# Fitting a nanobody to a LacI/GalR-like sensor domain

How do you grip a surface that is part grease and part polar? Our target, the LacI/GalR-like sensor domain of an Actinomycetes transcriptional regulator, offers helices bearing tryptophan, methionine and alanines, interspersed with polar and charged groups. A binder must cover the nonpolar atoms without stranding polar ones away from water.

Here is the target: MLIDPANDPPPGVPSVAAANWQGGMAATEHLVGLGHRRIAVIGGPGRTARDGGRVAGYRSAMAAAGLPVPSAYVRYGEISEAGARHRMGALLDLPEPPTAVFVCSDQMVPGVYRAVRGRGLRVPRDISVVGFDDLPQARWITPALTTVRQPLSEMAGAALRTLLRLMTGEVPEAIRTELSTRLMVRSSTAPPHHAPL

And here is our starting nanobody: QVQLVESGGGLVQAGGSLRLSCAASGFTSSGPDVAWFRRAPGKEREFVAYISWRTDTTEYTDSVKGRFTISRDHAKNTVSLQMNSLRPEDTAVYYCAKFKRDLRNHLLYWGQGTRVTVSA

Structure prediction before any mutation:
Amino acid sequence: MLIDPANDPPPGVPSVAAANWQGGMAATEHLVGLGHRRIAVIGGPGRTARDGGRVAGYRSAMAAAGLPVPSAYVRYGEISEAGARHRMGALLDLPEPPTAVFVCSDQMVPGVYRAVRGRGLRVPRDISVVGFDDLPQARWITPALTTVRQPLSEMAGAALRTLLRLMTGEVPEAIRTELSTRLMVRSSTAPPHHAPL
Amino acid sequence: QVQLVESGGGLVQAGGSLRLSCAASGFTSSGPDVAWFRRAPGKEREFVAYISWRTDTTEYTDSVKGRFTISRDHAKNTVSLQMNSLRPEDTAVYYCAKFKRDLRNHLLYWGQGTRVTVSA
């Protein structure tokens, strides 16, 4: 029997869905660990498994911390700078604005930064920002972006090794997958500011 | 060695119920958080439900809210997923996963999965 990894991957093969979920948890847990309580999320269109998984990770972390997630703190939309600028503006205009935001794709972060700056606020002093993807721009934008690195190369390598072991007749070791998802801490997050400067 | 064993899968008619269990061995000091994922034939795995070890707070994907309930028995170190009002689209292999947290790295442990088939 040949294994069809596209339709029925073996146990132990890394899961993109698990990495998306775990990465969203890690990003949000970082903000919780800094003391933030009012944390919002800006996701993509919301119909994709990828964006849904990252937001679910955020919600899971907030639930584990006992923190509320008002419906207004969860914003979906197209992955674009203009769309993200608009959604971040709406968050900042709330009666109780968030002190931190998880932005589910680095592609949206420049729009988020522009919305914050357009209101005379600063990242990270007034609003902490965490992204996802660790795109090259995360190192170059100002401030440099704290973001989740996706382990796609490591996941592909682990999947190949597992498949090769199965194809050679080896019995896989215990069901264990190491996620290499890593939070790349840079300059876009800080503890919450108690009052505006 | 850490292992997770799912059980409780089977064949059920639409509208029926099943209760899945996830039993852990090899965990010694802290109960890791548990999440359920599922994979329907020909589809990617998706998140289903989560329960926090310390607070027993829960989170669900939208398509199962109100129908599925995740719960934990701290004495037995087991997690259950009660699935009510099952629909054919809930047909999938269901996996439990536990996280072992580290400041810089996360380890994920999977069960082998248990098959749930919901007939029309």

The structures and effects on binding are a model's predictions, plausible but unmeasured. Residues are numbered sequentially along each chain, not by an antibody scheme. Every change is in the nanobody, and each round builds on, and is compared with, the best design so far.

## 1. Positions 59, 100, 106 and 108

We change Glu59 to Thr, Lys100 to Tyr, His106 to Ser and Leu108 to Asn, and the predicted effect is positive. In the CDR2 loop, position 59 trades packing against target Arg59 for packing and a hydrogen bond with target Ser60. In CDR3, Asn108 takes over His106's hydrogen bond to target Gln22, keeping a backbone bond to target Thr177 but losing contact with target Leu179. Position 100 has no steady partner before or after.

Elsewhere, binder Arg101 gains packing against target Met25 and Glu29, while binder Tyr50 and Ser52 loosen from target Ala64. We cannot credit any single change, and all four carry forward.

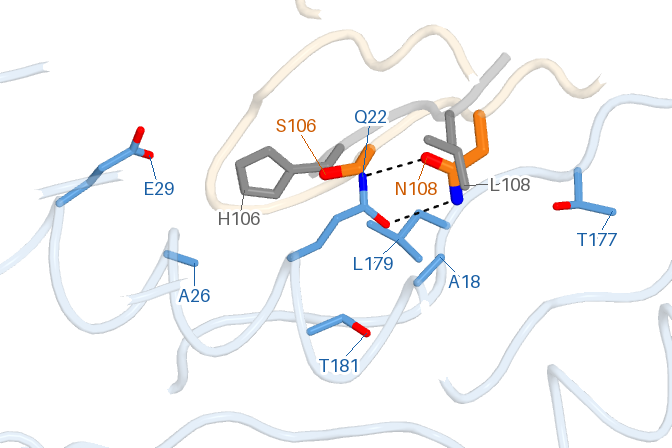
Leu108 to Asn and His106 to Ser, with old side chains gray, new ones orange, and target residues including Gln22 and Thr177 blue. Only one of the repeated predictions is pictured each time, with dashes for its possible hydrogen bonds; the text follows the consensus of the predictions, so the two can differ.

## 2. Position 105

Asn105 to Ile has a strongly negative predicted effect. This CDR3 asparagine has no steady target contact, yet the variant cannot be placed reliably on the target. The contacts do not explain this; perhaps the loop's shape depends on asparagine.

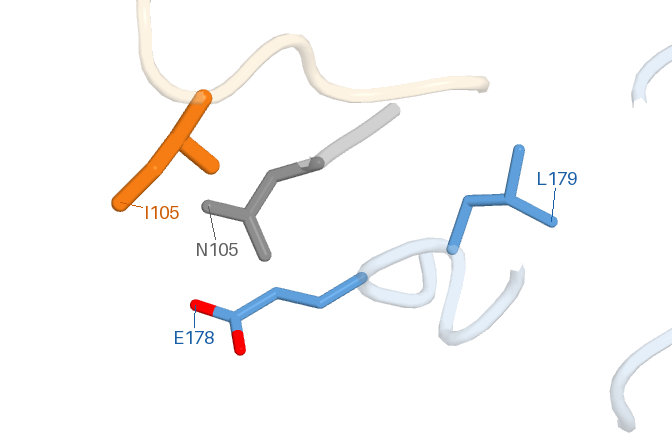
Asn105 to Ile, laid onto the earlier pose, with target Glu178 and Leu179.

## 3. Positions 57, 104, 106 and 109

For Thr57 to Phe, Arg104 to Gln, Ser106 to Thr and Tyr109 to Gln, the predicted effect is strongly negative. Tyr109 originally rests against target Arg176, while the other three only graze the surface. No dependable complex emerges, and we cannot apportion blame.

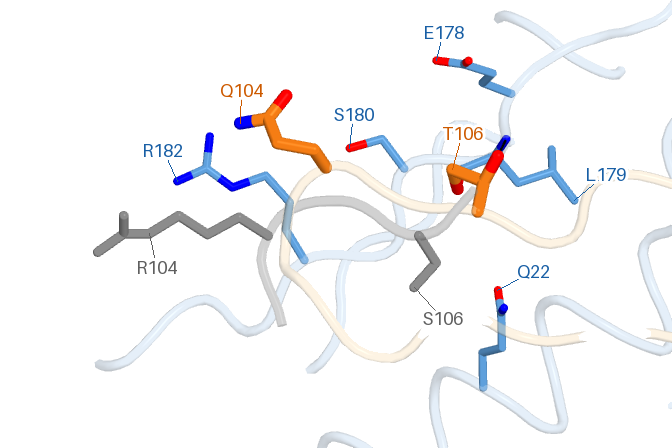
Ser106 to Thr and Arg104 to Gln, with target Gln22, Glu178 and Arg182.

## 4. Positions 52, 101, 107 and 108

Next come Ser52 to Leu, Arg101 to His, Leu107 to Val and Asn108 to Asp, with a large negative predicted effect. The binding arrangement becomes uncertain. Histidine, shorter and mostly neutral, probably cannot preserve Arg101's salt bridge to target Glu29, but contacts with target Glu178 and Gln22 are also at stake.

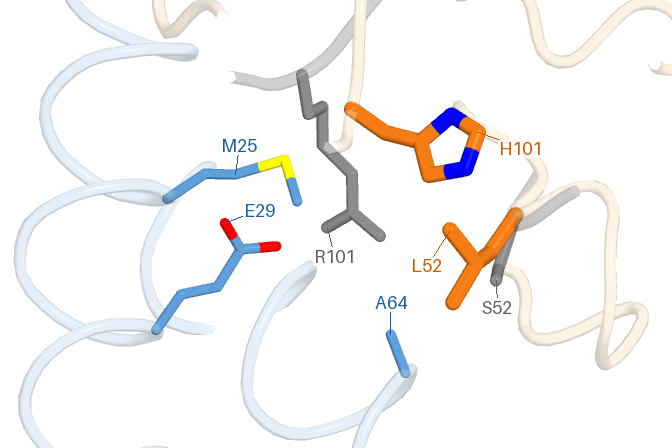
Arg101 to His and Ser52 to Leu, overlaid on the earlier pose, with target Met25, Glu29 and Ala64.

## 5. Positions 55, 58, 104 and 109

We try Thr55 to Met, Thr58 to Val, Arg104 to Asp and Tyr109 to Asp. The predicted effect is sharply negative, with no trustworthy placement. Of the original residues, only Tyr109 makes substantial contact, with target Arg176. Losing its ring could matter, as could adding two negative charges to CDR3.

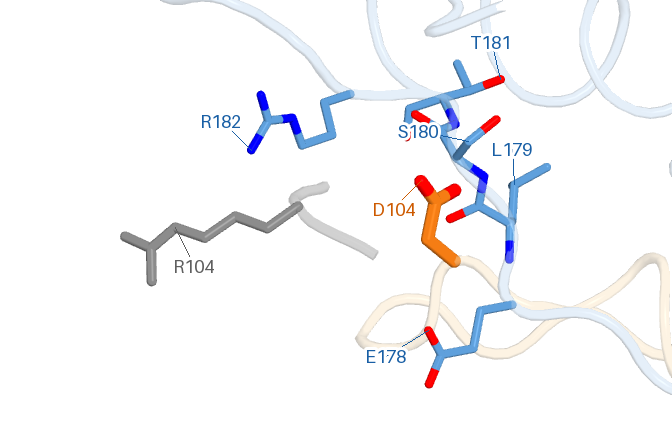
Arg104 to Asp, superimposed on the earlier pose, with target Thr181 and Arg182.

## 6. Positions 99 and 106

Pairing Phe99 to Ser with Ser106 to Phe gives a strongly negative predicted effect. In CDR3, Phe99 covers target Ala18, Trp21 and Gln22, a patch that serine is probably too small to span. Added bulk at 106 may also hurt, but the resulting structure is too uncertain to tell.

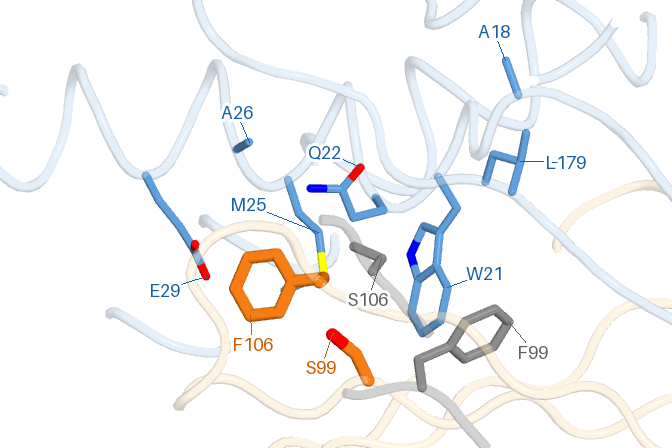
Ser106 to Phe and Phe99 to Ser, with target Ala18, Trp21 and Gln22.

## 7. Positions 57, 106, 108 and 109

With Thr57 to Ile, Ser106 to Ile, Asn108 to Phe and Tyr109 to Gln, the predicted effect is negative. The new side chains all find partners: Ile57 meets target Ala63 and Ala64, Ile106 and Phe108 meet target Gln22, and Gln109 meets target Ile175.

But the nanobody shifts. Asn108's hydrogen bond to target Gln22 goes, binder Arg101 loses packing against target Met25 and Glu29, and binder Trp110 leaves target Ala18. The gains apparently fail to cover the losses.

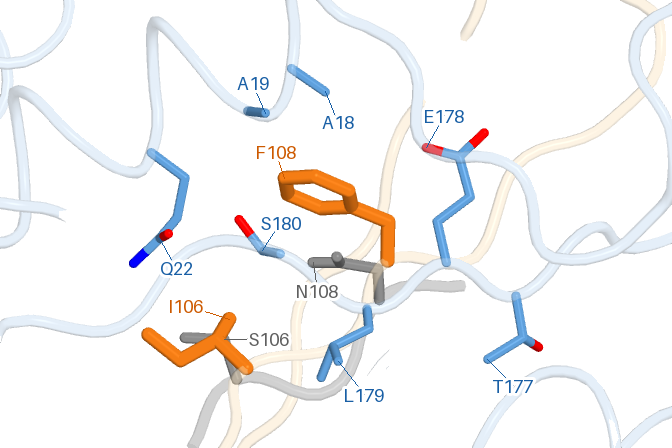
Asn108 to Phe and Ser106 to Ile, with target Ala18, Gln22, Glu178 and Ser180.

## 8. Position 106

Ser106 to Asp, on its own, has a strongly negative predicted effect. The serine brushes target Thr177 and Glu178, whereas the variant finds no convincing fit. A carboxylate here may be repelled by that glutamate, or be costly to take out of water.

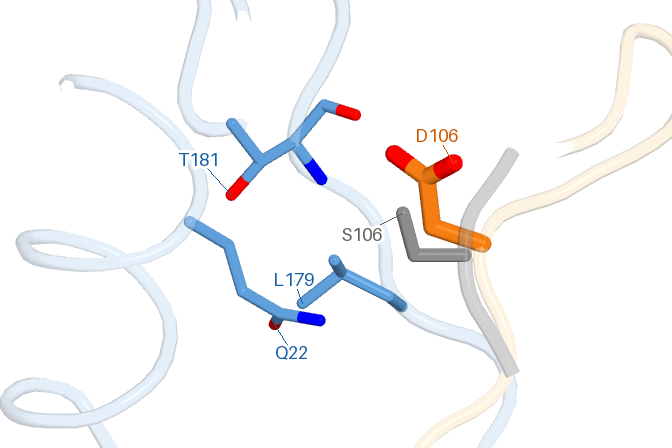
Ser106 to Asp, laid onto the earlier pose, with target Gln22, Leu179 and Thr181.

## 9. Position 50

Now we change Tyr50 to Asn, and the predicted effect is heavily negative. This CDR2 tyrosine lies against target Trp21, Met25 and Ser60, and without it the nanobody has no reliable placement. A small amide presumably cannot replace the broad ring over that largely nonpolar surface.

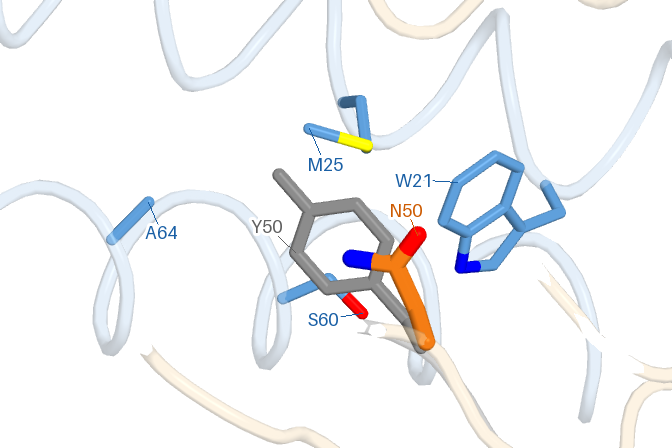
Tyr50 to Asn, overlaid on the earlier pose, with target Trp21, Met25 and Ser60.

## 10. Position 106

For Ser106 to Pro, the predicted effect is negative. Proline gains packing against target Ser180, and binder Asp62 gains a salt bridge to target Arg47, so the contacts do not account for the decline. Proline's rigid backbone, which cannot donate a hydrogen bond, may suit this loop poorly.

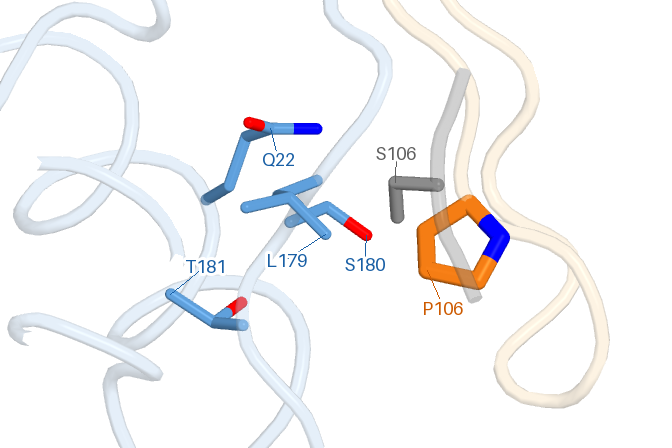
Ser106 to Pro, with target Gln22, Ser180 and Thr181.

## 11. Positions 52 and 101

Ser52 to Asp and Arg101 to Asp together have a large negative predicted effect. Ser52 only skims target Ala64, but Arg101 pairs with target Glu29, so reversing its charge plausibly turns attraction into repulsion. With two changes and no dependable structure, that remains an inference.

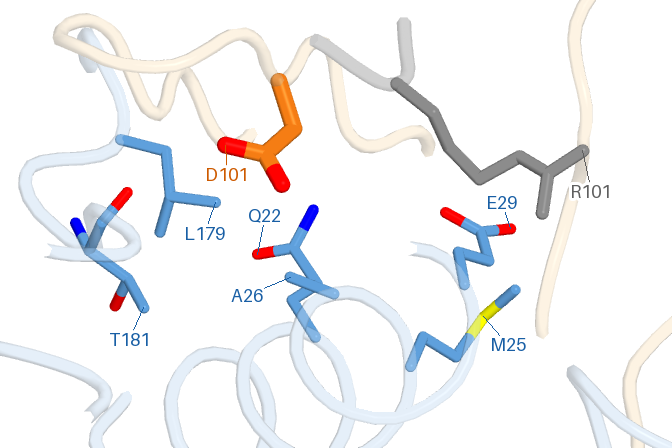
Arg101 to Asp, superimposed on the earlier pose, with target Met25 and Glu29.

## 12. Positions 50, 58, 59 and 109

We combine Tyr50 to Asn, Thr58 to Val, Thr59 to Val and Tyr109 to Ile. The predicted effect is strongly negative, and the fit is unresolved. Round 9 suggests that the first change could suffice. Valine also lacks the hydroxyl that Thr59 can offer target Ser60.

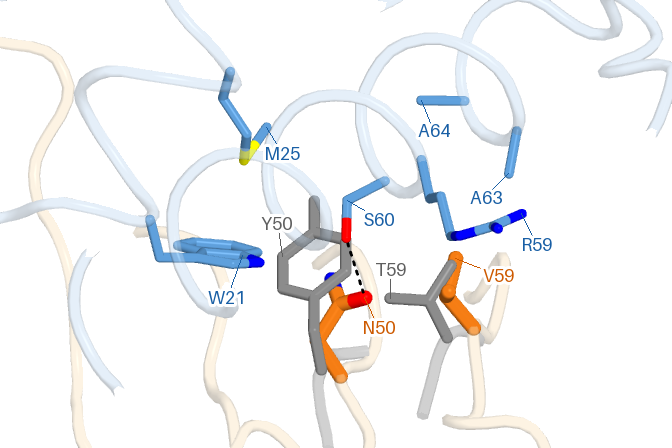
Tyr50 to Asn and Thr59 to Val, with target Trp21, Met25 and Ser60.

## 13. Positions 50 and 103

The predicted effect of Tyr50 to Arg with Leu103 to Val is strongly negative, leaving no credible complex. Leu103 has no steady target partner, so suspicion falls on putting a charge beside target Trp21 and Met25. Remember from round 2, though, that residues without contacts can matter.

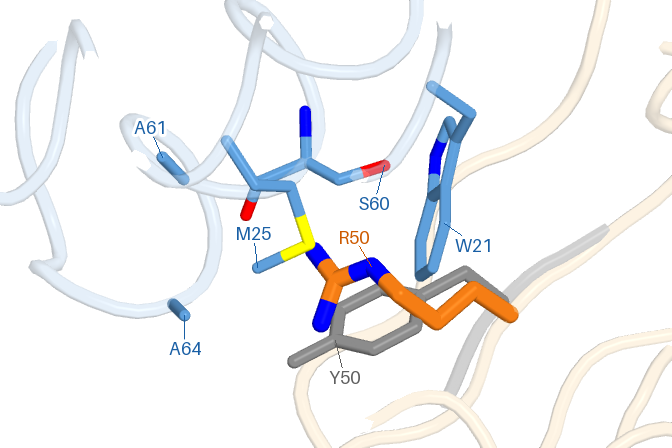
Tyr50 to Arg, laid onto the earlier pose, with target Trp21, Met25 and Ser60.

## 14. Positions 57 and 99

We change Thr57 to Ala and Phe99 to Tyr, and the predicted effect is strongly positive. Ala57 settles against target Ala63, which threonine only grazes. Tyr99 keeps a ring on target Trp21 and Gln22 and exchanges target Ala18 for Met25, on which binder Arg101 stops packing.

A closer fit in CDR2, aromatic cover for the methionine, or both could explain the gain. Both changes join those from round 1 in the best design so far.

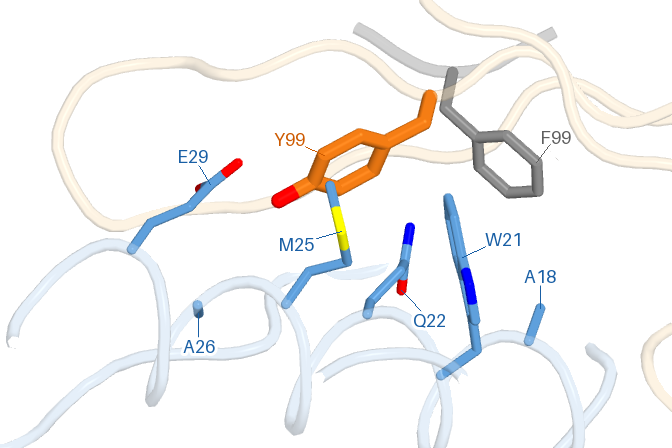
Phe99 to Tyr, with target Trp21, Gln22, Met25 and Glu29.

## 15. Position 108

Asn108 to Met has a positive predicted effect, and we keep it. A hydrogen bond to target Gln22 gives way to packing against target Trp21 and Gln22. Flexible, unbranched methionine may fit here better than leucine or phenylalanine, although neither is compared in isolation.

The neighbours adjust too. Binder Tyr99 gains a hydrogen bond to target Glu29, binder Ser106 gains one to target Thr181, and binder Arg104 pairs backbones with target Leu183. Meanwhile, framework Arg39 loses contacts with target Asn7 and Pro9.

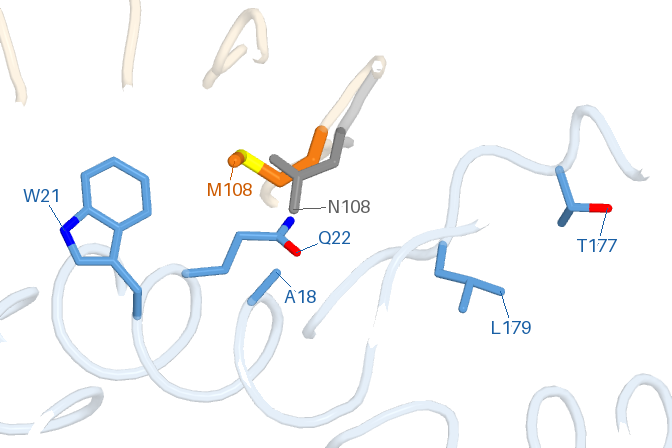
Asn108 to Met, with target Ala18, Trp21 and Gln22.

## 16. Positions 50 and 59

For Tyr50 to Ser with Thr59 to His, the predicted effect is sharply negative. We remove a ring that now spans target Trp21, Met25, Ser60 and Ala64, along with the threonine bonded to target Ser60. Either loss could explain why no reliable arrangement appears.

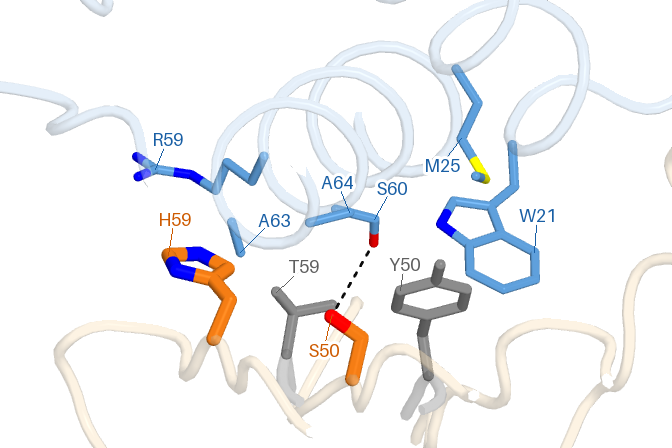
Tyr50 to Ser and Thr59 to His, with target Trp21, Met25, Ser60 and Ala64.

## 17. Positions 50, 55, 104 and 107

Tyr50 to Leu, Thr55 to Leu, Arg104 to Thr and Leu107 to Thr give a strongly negative predicted effect and an uncertain complex. Leucine is nonpolar but may lack tyrosine's reach. The changes also put at risk Arg104's packing against target Val185 and Leu107's against target Ser180, so the cause stays open.

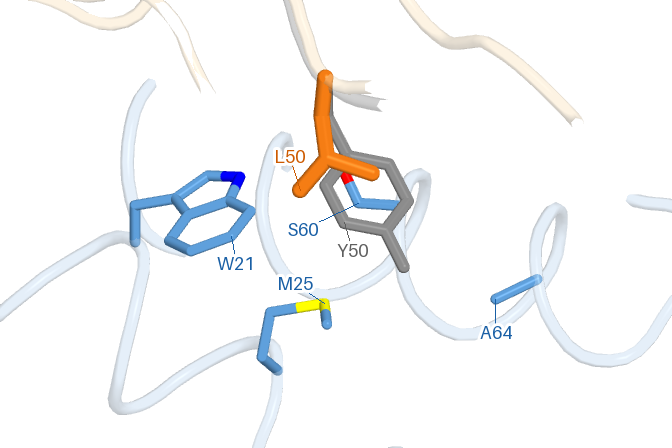
Tyr50 to Leu, overlaid on the earlier pose, with target Trp21, Met25, Ser60 and Ala64.

## What this target wants

The best design overall comes from round 15. It carries Ala57, Thr59, Tyr99, Tyr100, Ser106 and Met108, and is predicted to be far better than the start, with a confidently modelled interface.

Its sequence is: QVQLVESGGGLVQAGGSLRLSCAASGFTSSGPDVAWFRRAPGKEREFVAYISWRTDATTYTDSVKGRFTISRDHAKNTVSLQMNSLRPEDTAVYYCAKYYRDLRNSLMYWGQGTRVTVSA

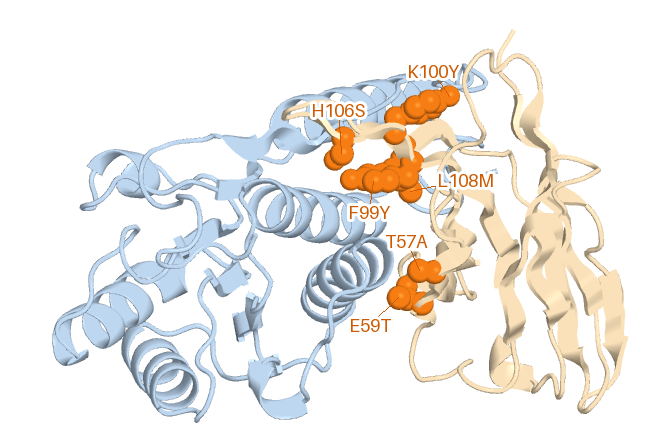
The final complex, with the target pale blue, the binder pale orange, and side chains that differ from the start as orange spheres.

The predictions favor surrounding target Trp21 with aromatic and nonpolar side chains: binder Ala35, Phe37, Phe47, Tyr50, Tyr99 and Met108, with both tyrosines also covering target Met25. Single changes support Tyr50 and Met108 directly, while Tyr99 shares its credit with the small Ala57.

Around that core, they favor matched polar partners. Binder Arg101 and Tyr99 meet target Glu29, binder Thr59 meets target Ser60, and the binder's small, neutral Ser106 meets target Thr181. Backbone hydrogen bonds from positions 104 and 106 fasten CDR3 along the target's strand.

They disfavor giving up the ring at binder position 50, putting aspartate or proline at 106, and replacing Asn105 with isoleucine. Less certainly, because those changes come in groups, they argue against losing the charge at 101 or the rings at 99 and 109. And as rounds 7 and 10 show, new contacts alone do not guarantee better predicted binding.